Designing a minibinder for a Brevundimonas hemerythrin-like protein

The binder covers a largely helical surface of a hemerythrin-like domain-containing protein from an unclassified Brevundimonas. Small and nonpolar residues line the middle of this surface, with charged ones around the rim. The 74-residue minibinder meets it mainly through its second and third helices.

Target sequence: MDIRALRCEHPVIIDRFSVLGGLCGRIRTRDDAHEARRLVADVDLLLVPHLTSEDAELYPLLMNASDERLRTLGAEASDSVGKLLEIWVRFRDHWTATAILADPPRFASATAGILAVLSVRVAMEEDSLYPAAEAEARFGGRVHDAA

Starting binder sequence: MSEKLRRLFEELKRAVAKPNPDAREVGRALMAFLEEFISSPPSEVSNAFAAAFKAVFPEVVERIYYGRKRRKAQ

Co-folded model of the target and the binder:
Amino acid sequence: MDIRALRCEHPVIIDRFSVLGGLCGRIRTRDDAHEARRLVADVDLLLVPHLTSEDAELYPLLMNASDERLRTLGAEASDSVGKLLEIWVRFRDHWTATAILADPPRFASATAGILAVLSVRVAMEEDSLYPAAEAEARFGGRVHDAA
Amino acid sequence: MSEKLRRLFEELKRAVAKPNPDAREVGRALMAFLEEFISSPPSEVSNAFAAAFKAVFPEVVERIYYGRKRRKAQ
Repeated sequence: MDIRALRCEHPVIIDRFSVLGGLCGRIRTRDDAHEARRLVADVDLLLVPHLTSEDAELYPLLMNASDERLRTLGAEASDSVGKLLEIWVRFRDHWTATAILADPPRFASATAGILAVLSVRVAMEEDSLYPAAEAEARFGGRVHDAA
Repeated sequence: MSEKLRRLFEELKRAVAKPNPDAREVGRALMAFLEEFISSPPSEVSNAFAAAFKAVFPEVVERIYYGRKRRKAQ
């Protein structure tokens, strides 16, 4: 797990998602819906591997740490925003270009909601989870330095 | 609008409106609301409701992400 890489991916993912969000206000034609669908695919390409890596590595690292404060931190974050990947996959699979064109306001609202969840998750990761995981690696290094 | 969606929306608004909102509490309320919103049939979520719900999401971003950054900078 490369926390530095994960942190660097955040602004790229948020920028791409924000571009999608900006398009939502102007979806009127079939071409607009197809453009929105291409942006959904662009976000999917970035977001799914990022969240998959975090769900498989970051959260278990914290939740299995020897320090009870880290275990609590990871468990509470997972309980809060841990289902973001599941929600994204459901959104992605539902909102085909045809579905988007049929109901642009609902697509726009769902898009904004997912971006809000992502922003909360990014805030928690950057403010708390990533620093905790980096500290665990340093302390784990000390533990692993047995002669 | 369904009663469940209205209740979840009000819980989200209350969590965000606190003087020092907690990201974990807001995230939980937001996730619960969003999951219900995405799963609801069109008959339970009108375009007017969708627009009203969308207005709260930028407030979440402002209060949780940008508001926390400003407080830390002070």

All structures and outcomes here are computed, and none is measured by experiment. Every substitution is made in the binder, and each variant is built on and compared with the best design so far.

1. Binder Leu34 packs against target Ile87, Gly113 and Ile114, while binder Glu35 touches target Ile87 and pairs with Arg90. Does changing leucine 34 to glutamine and glutamate 35 to arginine improve binding? Result: No, predicted binding declines. Gln34 keeps only Gly113, and Arg35 pairs with target Glu86 but sits near the like-charged Arg90. Lost nonpolar packing is a plausible cause, though either substitution could contribute.

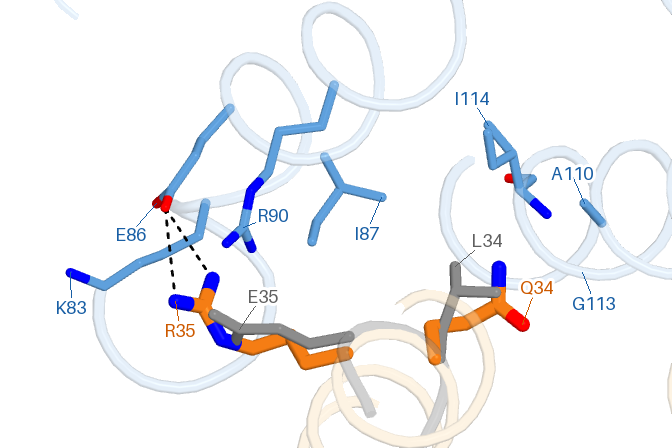
Leucine 34 to glutamine and glutamate 35 to arginine near target Glu86, Ile87, Arg90 and Gly113, with old side chains gray, new ones orange and target residues blue. Each close-up shows one of several predicted models, with close polar atoms joined by dashes; the text goes by what most predictions agree on, which may be fewer bonds.

2. Binder Glu35 forms its salt bridge to target Arg90 close to the target's negative Glu86. Does glutamate 35 to glutamine improve or worsen binding? Result: Neither; the prediction is neutral. Gln35 still rests on target Ile87. Losing an attraction and a repulsion together may balance out.

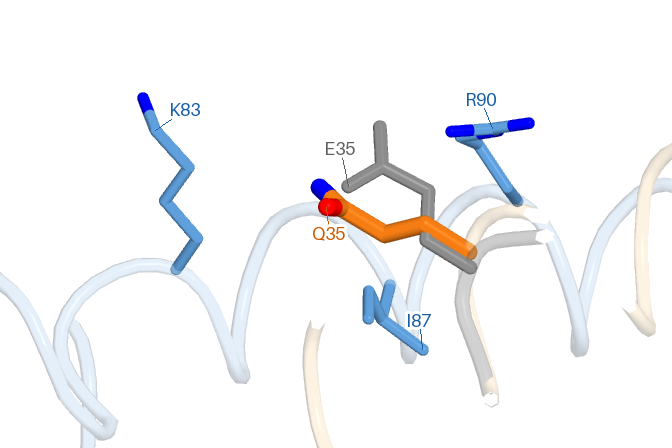
Glutamate 35 to glutamine, beside target Lys83, Ile87 and Arg90.

3. Binder Arg24 pairs with target Glu76 and contacts Ser80 and Met124, while binder Gly27 grazes target Ser80, Val81 and Val120. Where does a variant with arginine 24 to asparagine and glycine 27 to methionine stand? Result: Far behind in predicted binding. Asn24 hydrogen-bonds to Glu76 and Ser80, without the salt bridge. Met27 presses on the glycine's neighbours and target Val117, while binder Ala23, Arg28 and Leu30 lose contacts. Methionine may wedge the helices apart, but its effect is not isolated.

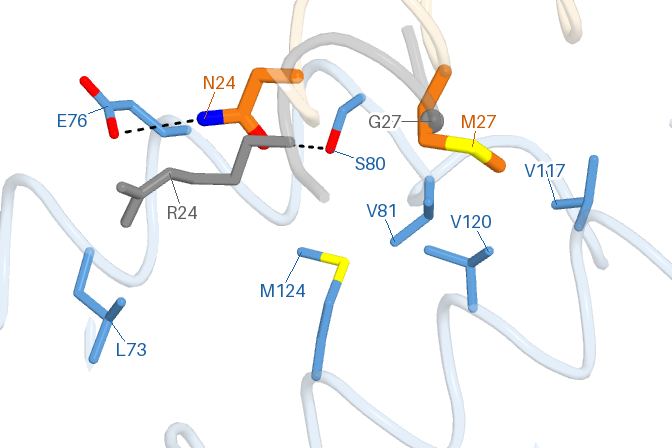
Arginine 24 to asparagine and glycine 27 to methionine, near target Glu76, Ser80, Val81 and Val120.

4. Binder Ala23 touches target Met124, and binder Leu34 sits among target Ile87, Gly113 and Ile114. With alanine 23 to phenylalanine and leucine 34 to serine, does the binder become less sticky? Result: Yes, it is predicted to be far less sticky. Phe23 adds target Ala123 and Asp127, but Ser34 makes no lasting contact, and two contacts from binder helix 3 disappear. The ring probably cannot make up for the missing leucine.

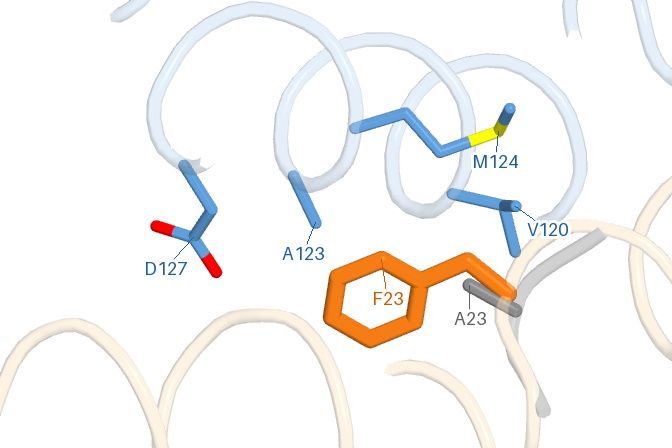
Alanine 23 to phenylalanine, beside target Ala123, Met124 and Asp127.

5. Binder Ala23, on helix 2, packs only against target Met124. Is it true that alanine 23 to tyrosine leaves binding unaffected? Result: Yes, predicted binding is essentially unaffected, although Tyr23 also reaches target Ala123 and hydrogen-bonds to Asp127. Tolerance of a ring here suggests that serine 34 is the main problem in variant 4.

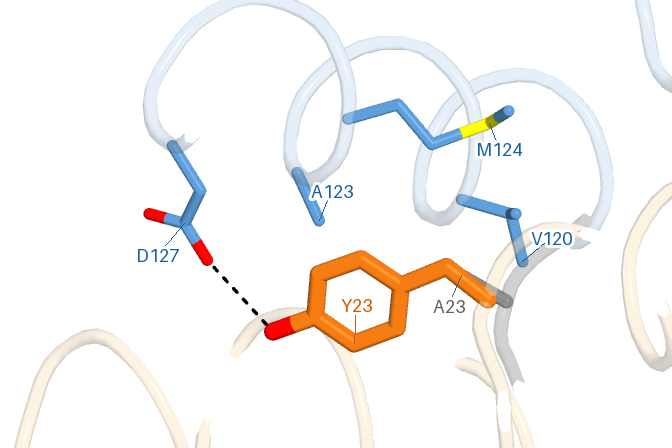
Alanine 23 to tyrosine, beside target Ala123, Met124 and Asp127.

6. Binder Ile38, late in helix 2, only brushes target Ile87, Arg106, Ala110 and Ile114. Does isoleucine 38 to phenylalanine improve binding? Result: Yes, predicted binding improves, and the substitution is carried forward. Phe38 settles against target Ile87, Phe91, Ala110 and Ile114. The larger ring appears to fill a nonpolar hollow, outweighing a few contacts lost elsewhere along the binder helix.

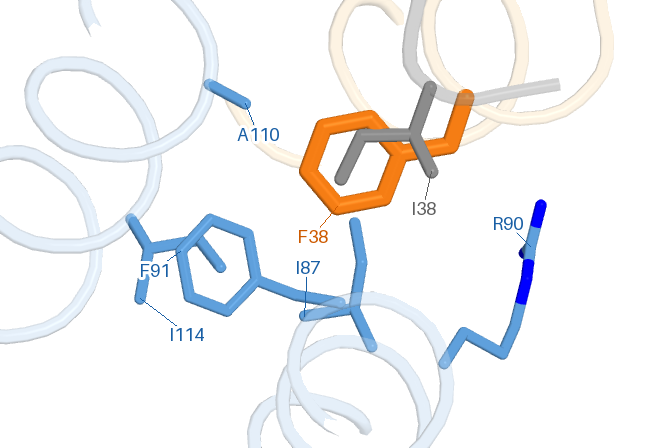
Isoleucine 38 to phenylalanine, among target Ile87, Phe91, Ala110 and Ile114.

7. Binder Lys54, on helix 3, lies against target Ala108. Does lysine 54 to alanine help or hurt binding? Result: Neither; the computed effect is neutral. Ala54 merely skims target Ser109, so the lysine's packing probably contributes little.

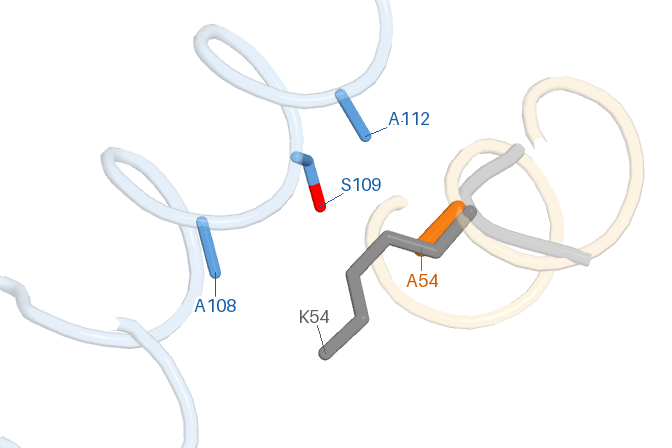
Lysine 54 to alanine, near target Ala108 and Ser109.

8. Binder Pro42, in the loop between helices 2 and 3, hardly reaches target Arg106. Where does proline 42 to arginine stand against the best design so far? Result: Level with it in predicted binding. Arg42 forms a salt bridge to target Asp103, a gain perhaps offset by the cost of taking both charges partly out of water.

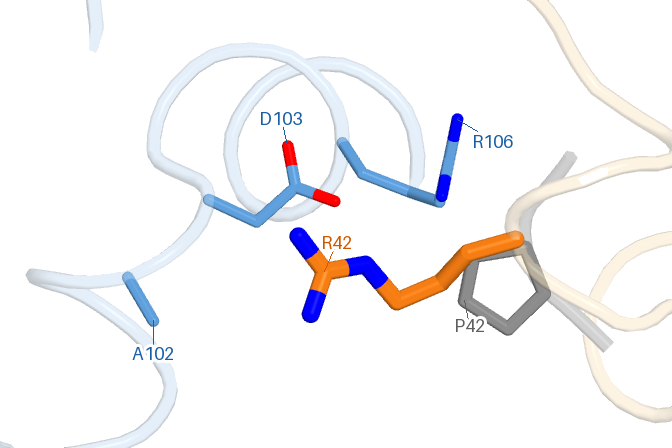
Proline 42 to arginine, near target Asp103 and Arg106.

9. Binder Leu30, midway along helix 2, rests on target Ala116 and Val117. Does leucine 30 to tyrosine make the binder less sticky? Result: Yes, far less sticky in the prediction. Tyr30 keeps both partners and adds target Gly113, and nearby binder residues gain contacts too, so contacts alone do not explain the drop. The site may be too tight for the ring or too nonpolar for its hydroxyl.

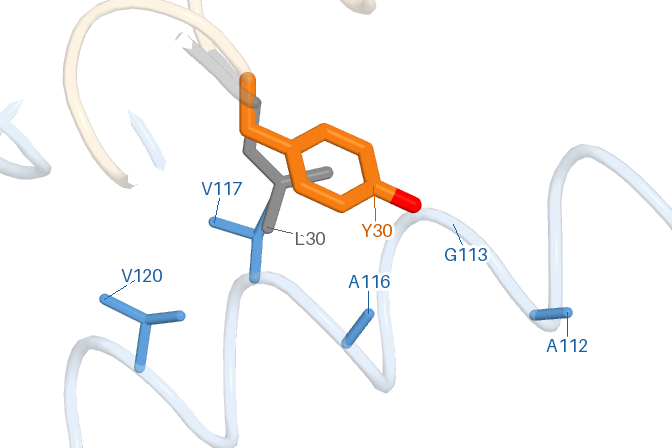
Leucine 30 to tyrosine, facing target Gly113, Ala116 and Val117.

10. Binder Val61, on helix 3, meets target Ala116 and Ser119. Does valine 61 to isoleucine leave binding unchanged? Result: Yes, modelled binding is about the same. Ile61 keeps Ala116 and trades Ser119 for target Leu115, apparently an even exchange between similar branched side chains.

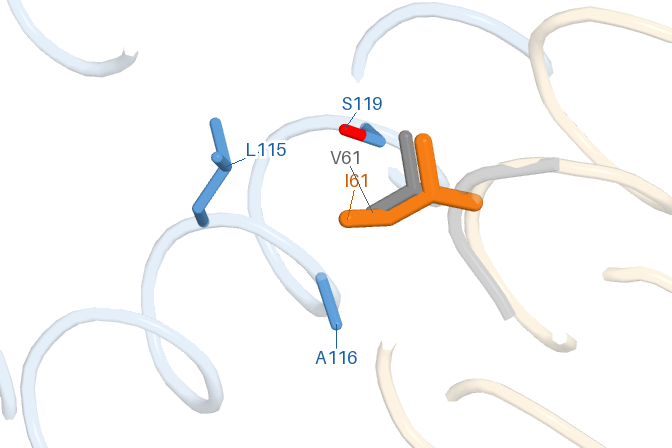
Valine 61 to isoleucine, beside target Leu115, Ala116 and Ser119.

11. In the best design so far, binder Glu35 only grazes target Lys83, Ile87 and Arg90. Does glutamate 35 to arginine, on its own, improve binding? Result: No, predicted binding is on a par. Arg35 lies along Lys83 and Ile87 but brings positive charge near Arg90. This points to glutamine 34 as the liability in variant 1, although that variant lacks Phe38.

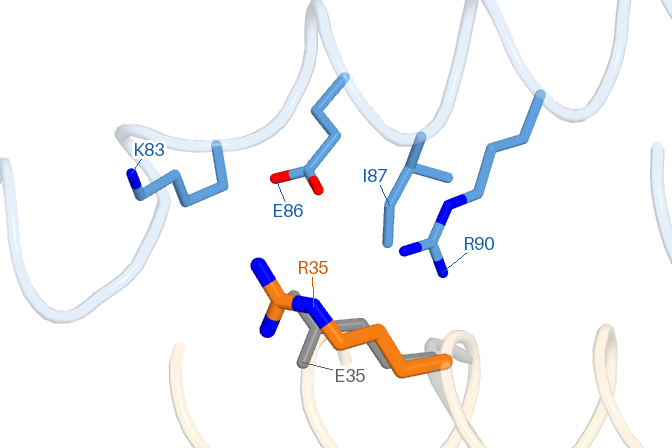
Glutamate 35 to arginine, near target Lys83, Ile87 and Arg90.

12. Binder Phe37 rests on target Arg106 and Ala110, with a backbone hydrogen bond to Arg106, and binder Lys54 touches target Ala108. Do phenylalanine 37 to glutamate and lysine 54 to histidine improve or worsen binding? Result: Neither; together they are predicted to be neutral. Glu37 keeps the backbone bond and forms a salt bridge to Arg106, while His54 has no stable partner. Charge pairing may compensate for the lost packing.

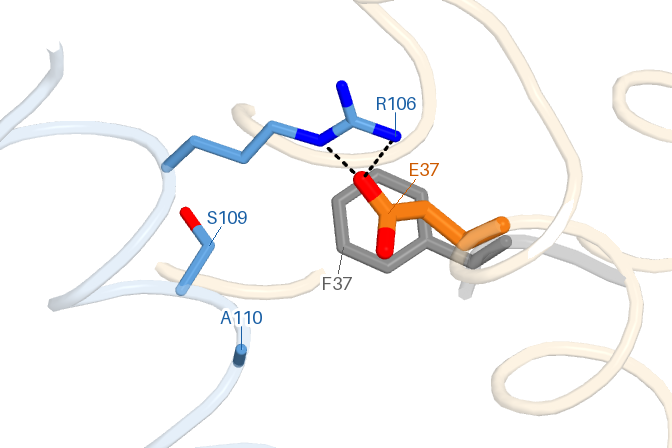
Phenylalanine 37 to glutamate, beside target Arg106 and Ala110.

13. Binder Glu35 remains in faint contact with target Lys83, Ile87 and Arg90. Where does glutamate 35 to asparagine place the design? Result: Level with the best design so far in computed binding. Asn35 hydrogen-bonds to Arg90, yet acidic, basic and neutral side chains all fare alike here, suggesting that the position matters little.

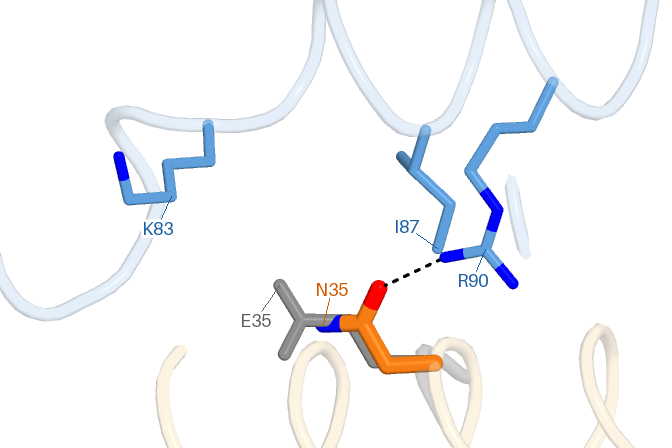
Glutamate 35 to asparagine, near target Lys83, Ile87 and Arg90.

14. The ring of binder Phe37 leans on target Arg106 and Ala110. With phenylalanine 37 to tyrosine, does the binder become less sticky? Result: No, it is predicted to be about equally sticky. Tyr37 keeps its Arg106 contacts and exchanges Ala110 for a hydrogen bond to target Ser109. The backbone bond, shared by phenylalanine, glutamate and tyrosine, may matter more than the side chain.

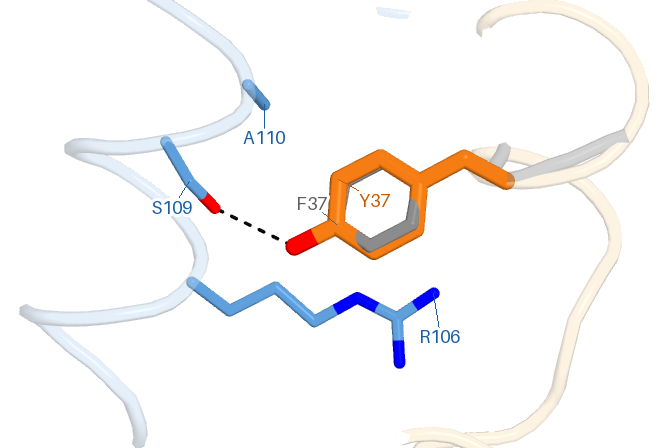
Phenylalanine 37 to tyrosine, beside target Arg106, Ser109 and Ala110.

15. Binder Ala50, on helix 3, makes a backbone hydrogen bond to target Ser109. Is it true that alanine 50 to leucine leaves binding unaffected? Result: No, predicted binding rises, and Leu50 is carried forward. It retains the bond and reaches target Pro105 and Arg106, probably burying surface that alanine is too short to cover.

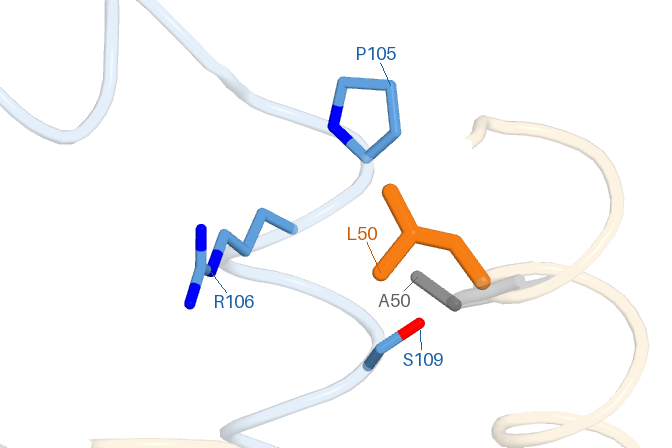
Alanine 50 to leucine, near target Pro105, Arg106 and Ser109.

16. On binder helix 3, Phe49 has no consistent target contact, while Arg68 touches target Ala123 and forms salt bridges to Glu126 and Asp127. Do phenylalanine 49 to glutamate and arginine 68 to tyrosine improve binding? Result: Yes, predicted binding improves, and both are kept. Tyr68 lies across the same target residues and hydrogen-bonds to Glu126. Binder Lys69 gains a salt bridge to Glu126 as binder Lys72 loses one to Asp127. Glu49 also lacks a stable contact, making the tyrosine the likelier contributor, but neither substitution is tested alone.

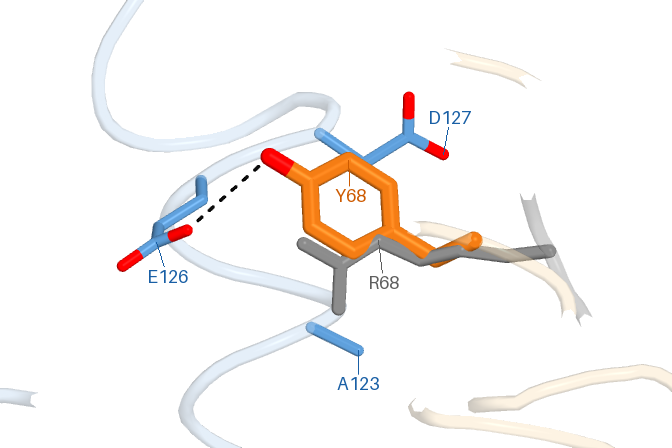
Arginine 68 to tyrosine, beside target Ala123, Glu126 and Asp127.

17. Binder Gly27 lightly touches target Ser80, Val81 and Val120. Does glycine 27 to threonine improve or worsen binding? Result: It greatly worsens predicted binding. Thr27 presses against those residues, while binder Ala23, Arg24 and Arg28 lose contacts with target Met124, Ser80 and Asp79, respectively. As with methionine in variant 3, a side chain here seems to hold the helices apart.

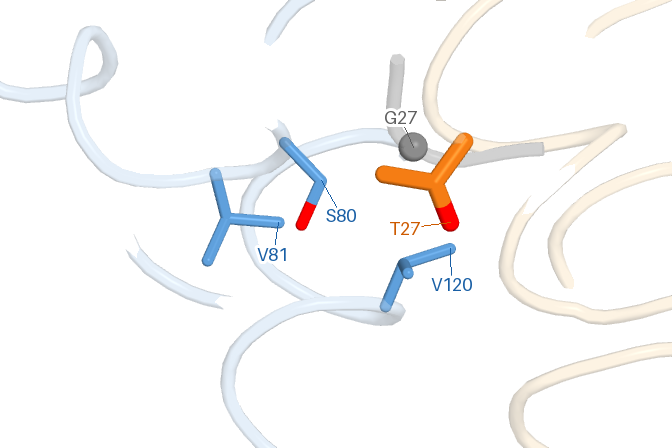
Glycine 27 to threonine, facing target Ser80, Val81 and Val120.

18. Binder Arg28 has a salt bridge to target Asp79 and a backbone hydrogen bond to Ser80. Where does arginine 28 to lysine stand? Result: Level with the best design so far in predicted binding. Lys28 preserves both interactions and adds some packing, so either positive side chain appears to serve.

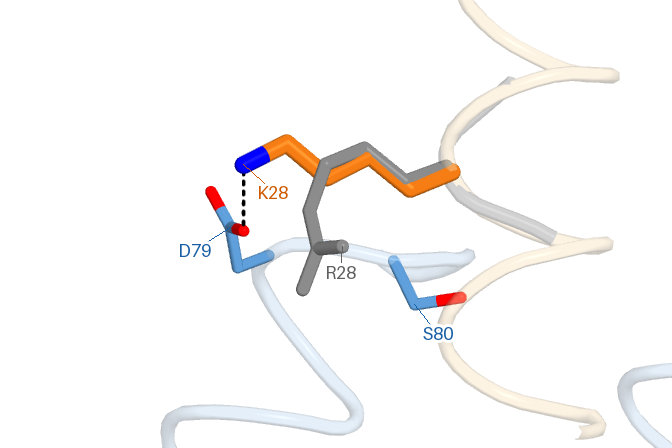
Arginine 28 to lysine, beside target Asp79 and Ser80.

19. Binder Phe38 nestles among target Ile87, Phe91, Ala110 and Ile114, and binder Val61 meets target Ala116 and Ser119. With phenylalanine 38 to methionine and valine 61 to aspartate, does the binder become less sticky? Result: Yes, it is predicted to be less sticky. Met38 gains target Arg90 but loses Ala110 and Ile114, while Asp61 hydrogen-bonds to Ser119 and leaves Ala116. A poorly filled hollow, a charge beside nonpolar surface, or both could be responsible.

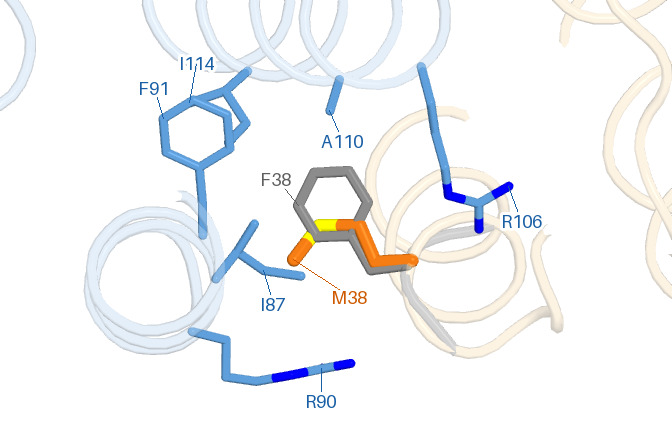
Phenylalanine 38 to methionine, among target Ile87, Arg90, Phe91, Ala110 and Ile114.

The best design overall combines isoleucine 38 to phenylalanine, phenylalanine 49 to glutamate, alanine 50 to leucine and arginine 68 to tyrosine. Its predicted binding is far better than the starting design's, and its interface is modelled with confidence.

Final binder sequence: MSEKLRRLFEELKRAVAKPNPDAREVGRALMAFLEEFFSSPPSEVSNAELAAFKAVFPEVVERIYYGYKRRKAQ

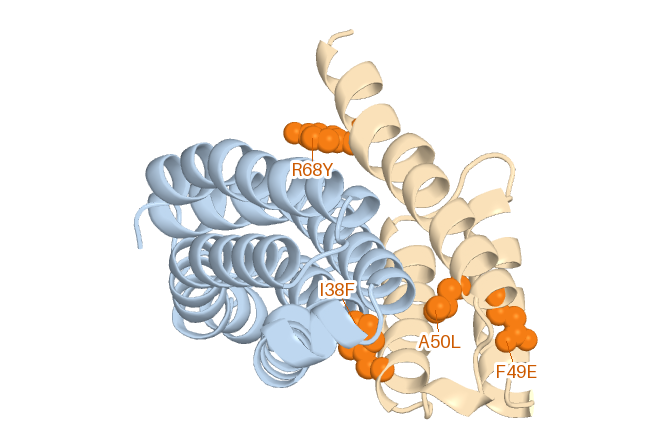
The whole final complex, with the target pale blue, the binder pale orange and side chains that differ from the start as orange spheres.

What does this target want from a binder? The predictions favor a closely fitted nonpolar core. On binder helix 2, that means glycine at 27, leucine at 30 against target Ala116 and Val117, leucine at 34 against target Ile87 and Gly113, and phenylalanine at 38 beside target Phe91. On helix 3, they favor leucine at 50 over target Pro105 and Arg106, valine or isoleucine at 61, and tyrosine at 68 by target Glu126 and Asp127, the last supported only together with glutamate at 49.

At the rim, positive binder residues at 24 and 28 pair with target Glu76 and Asp79, while binder positions 23, 35, 37, 42 and 54 accept substitutions without predicted gain. The predictions argue against added bulk at 27, tyrosine at 30 and, less certainly, polar side chains at 34 or methionine at 38 combined with aspartate at 61. Extra bulk seems to help only where the target leaves room for it.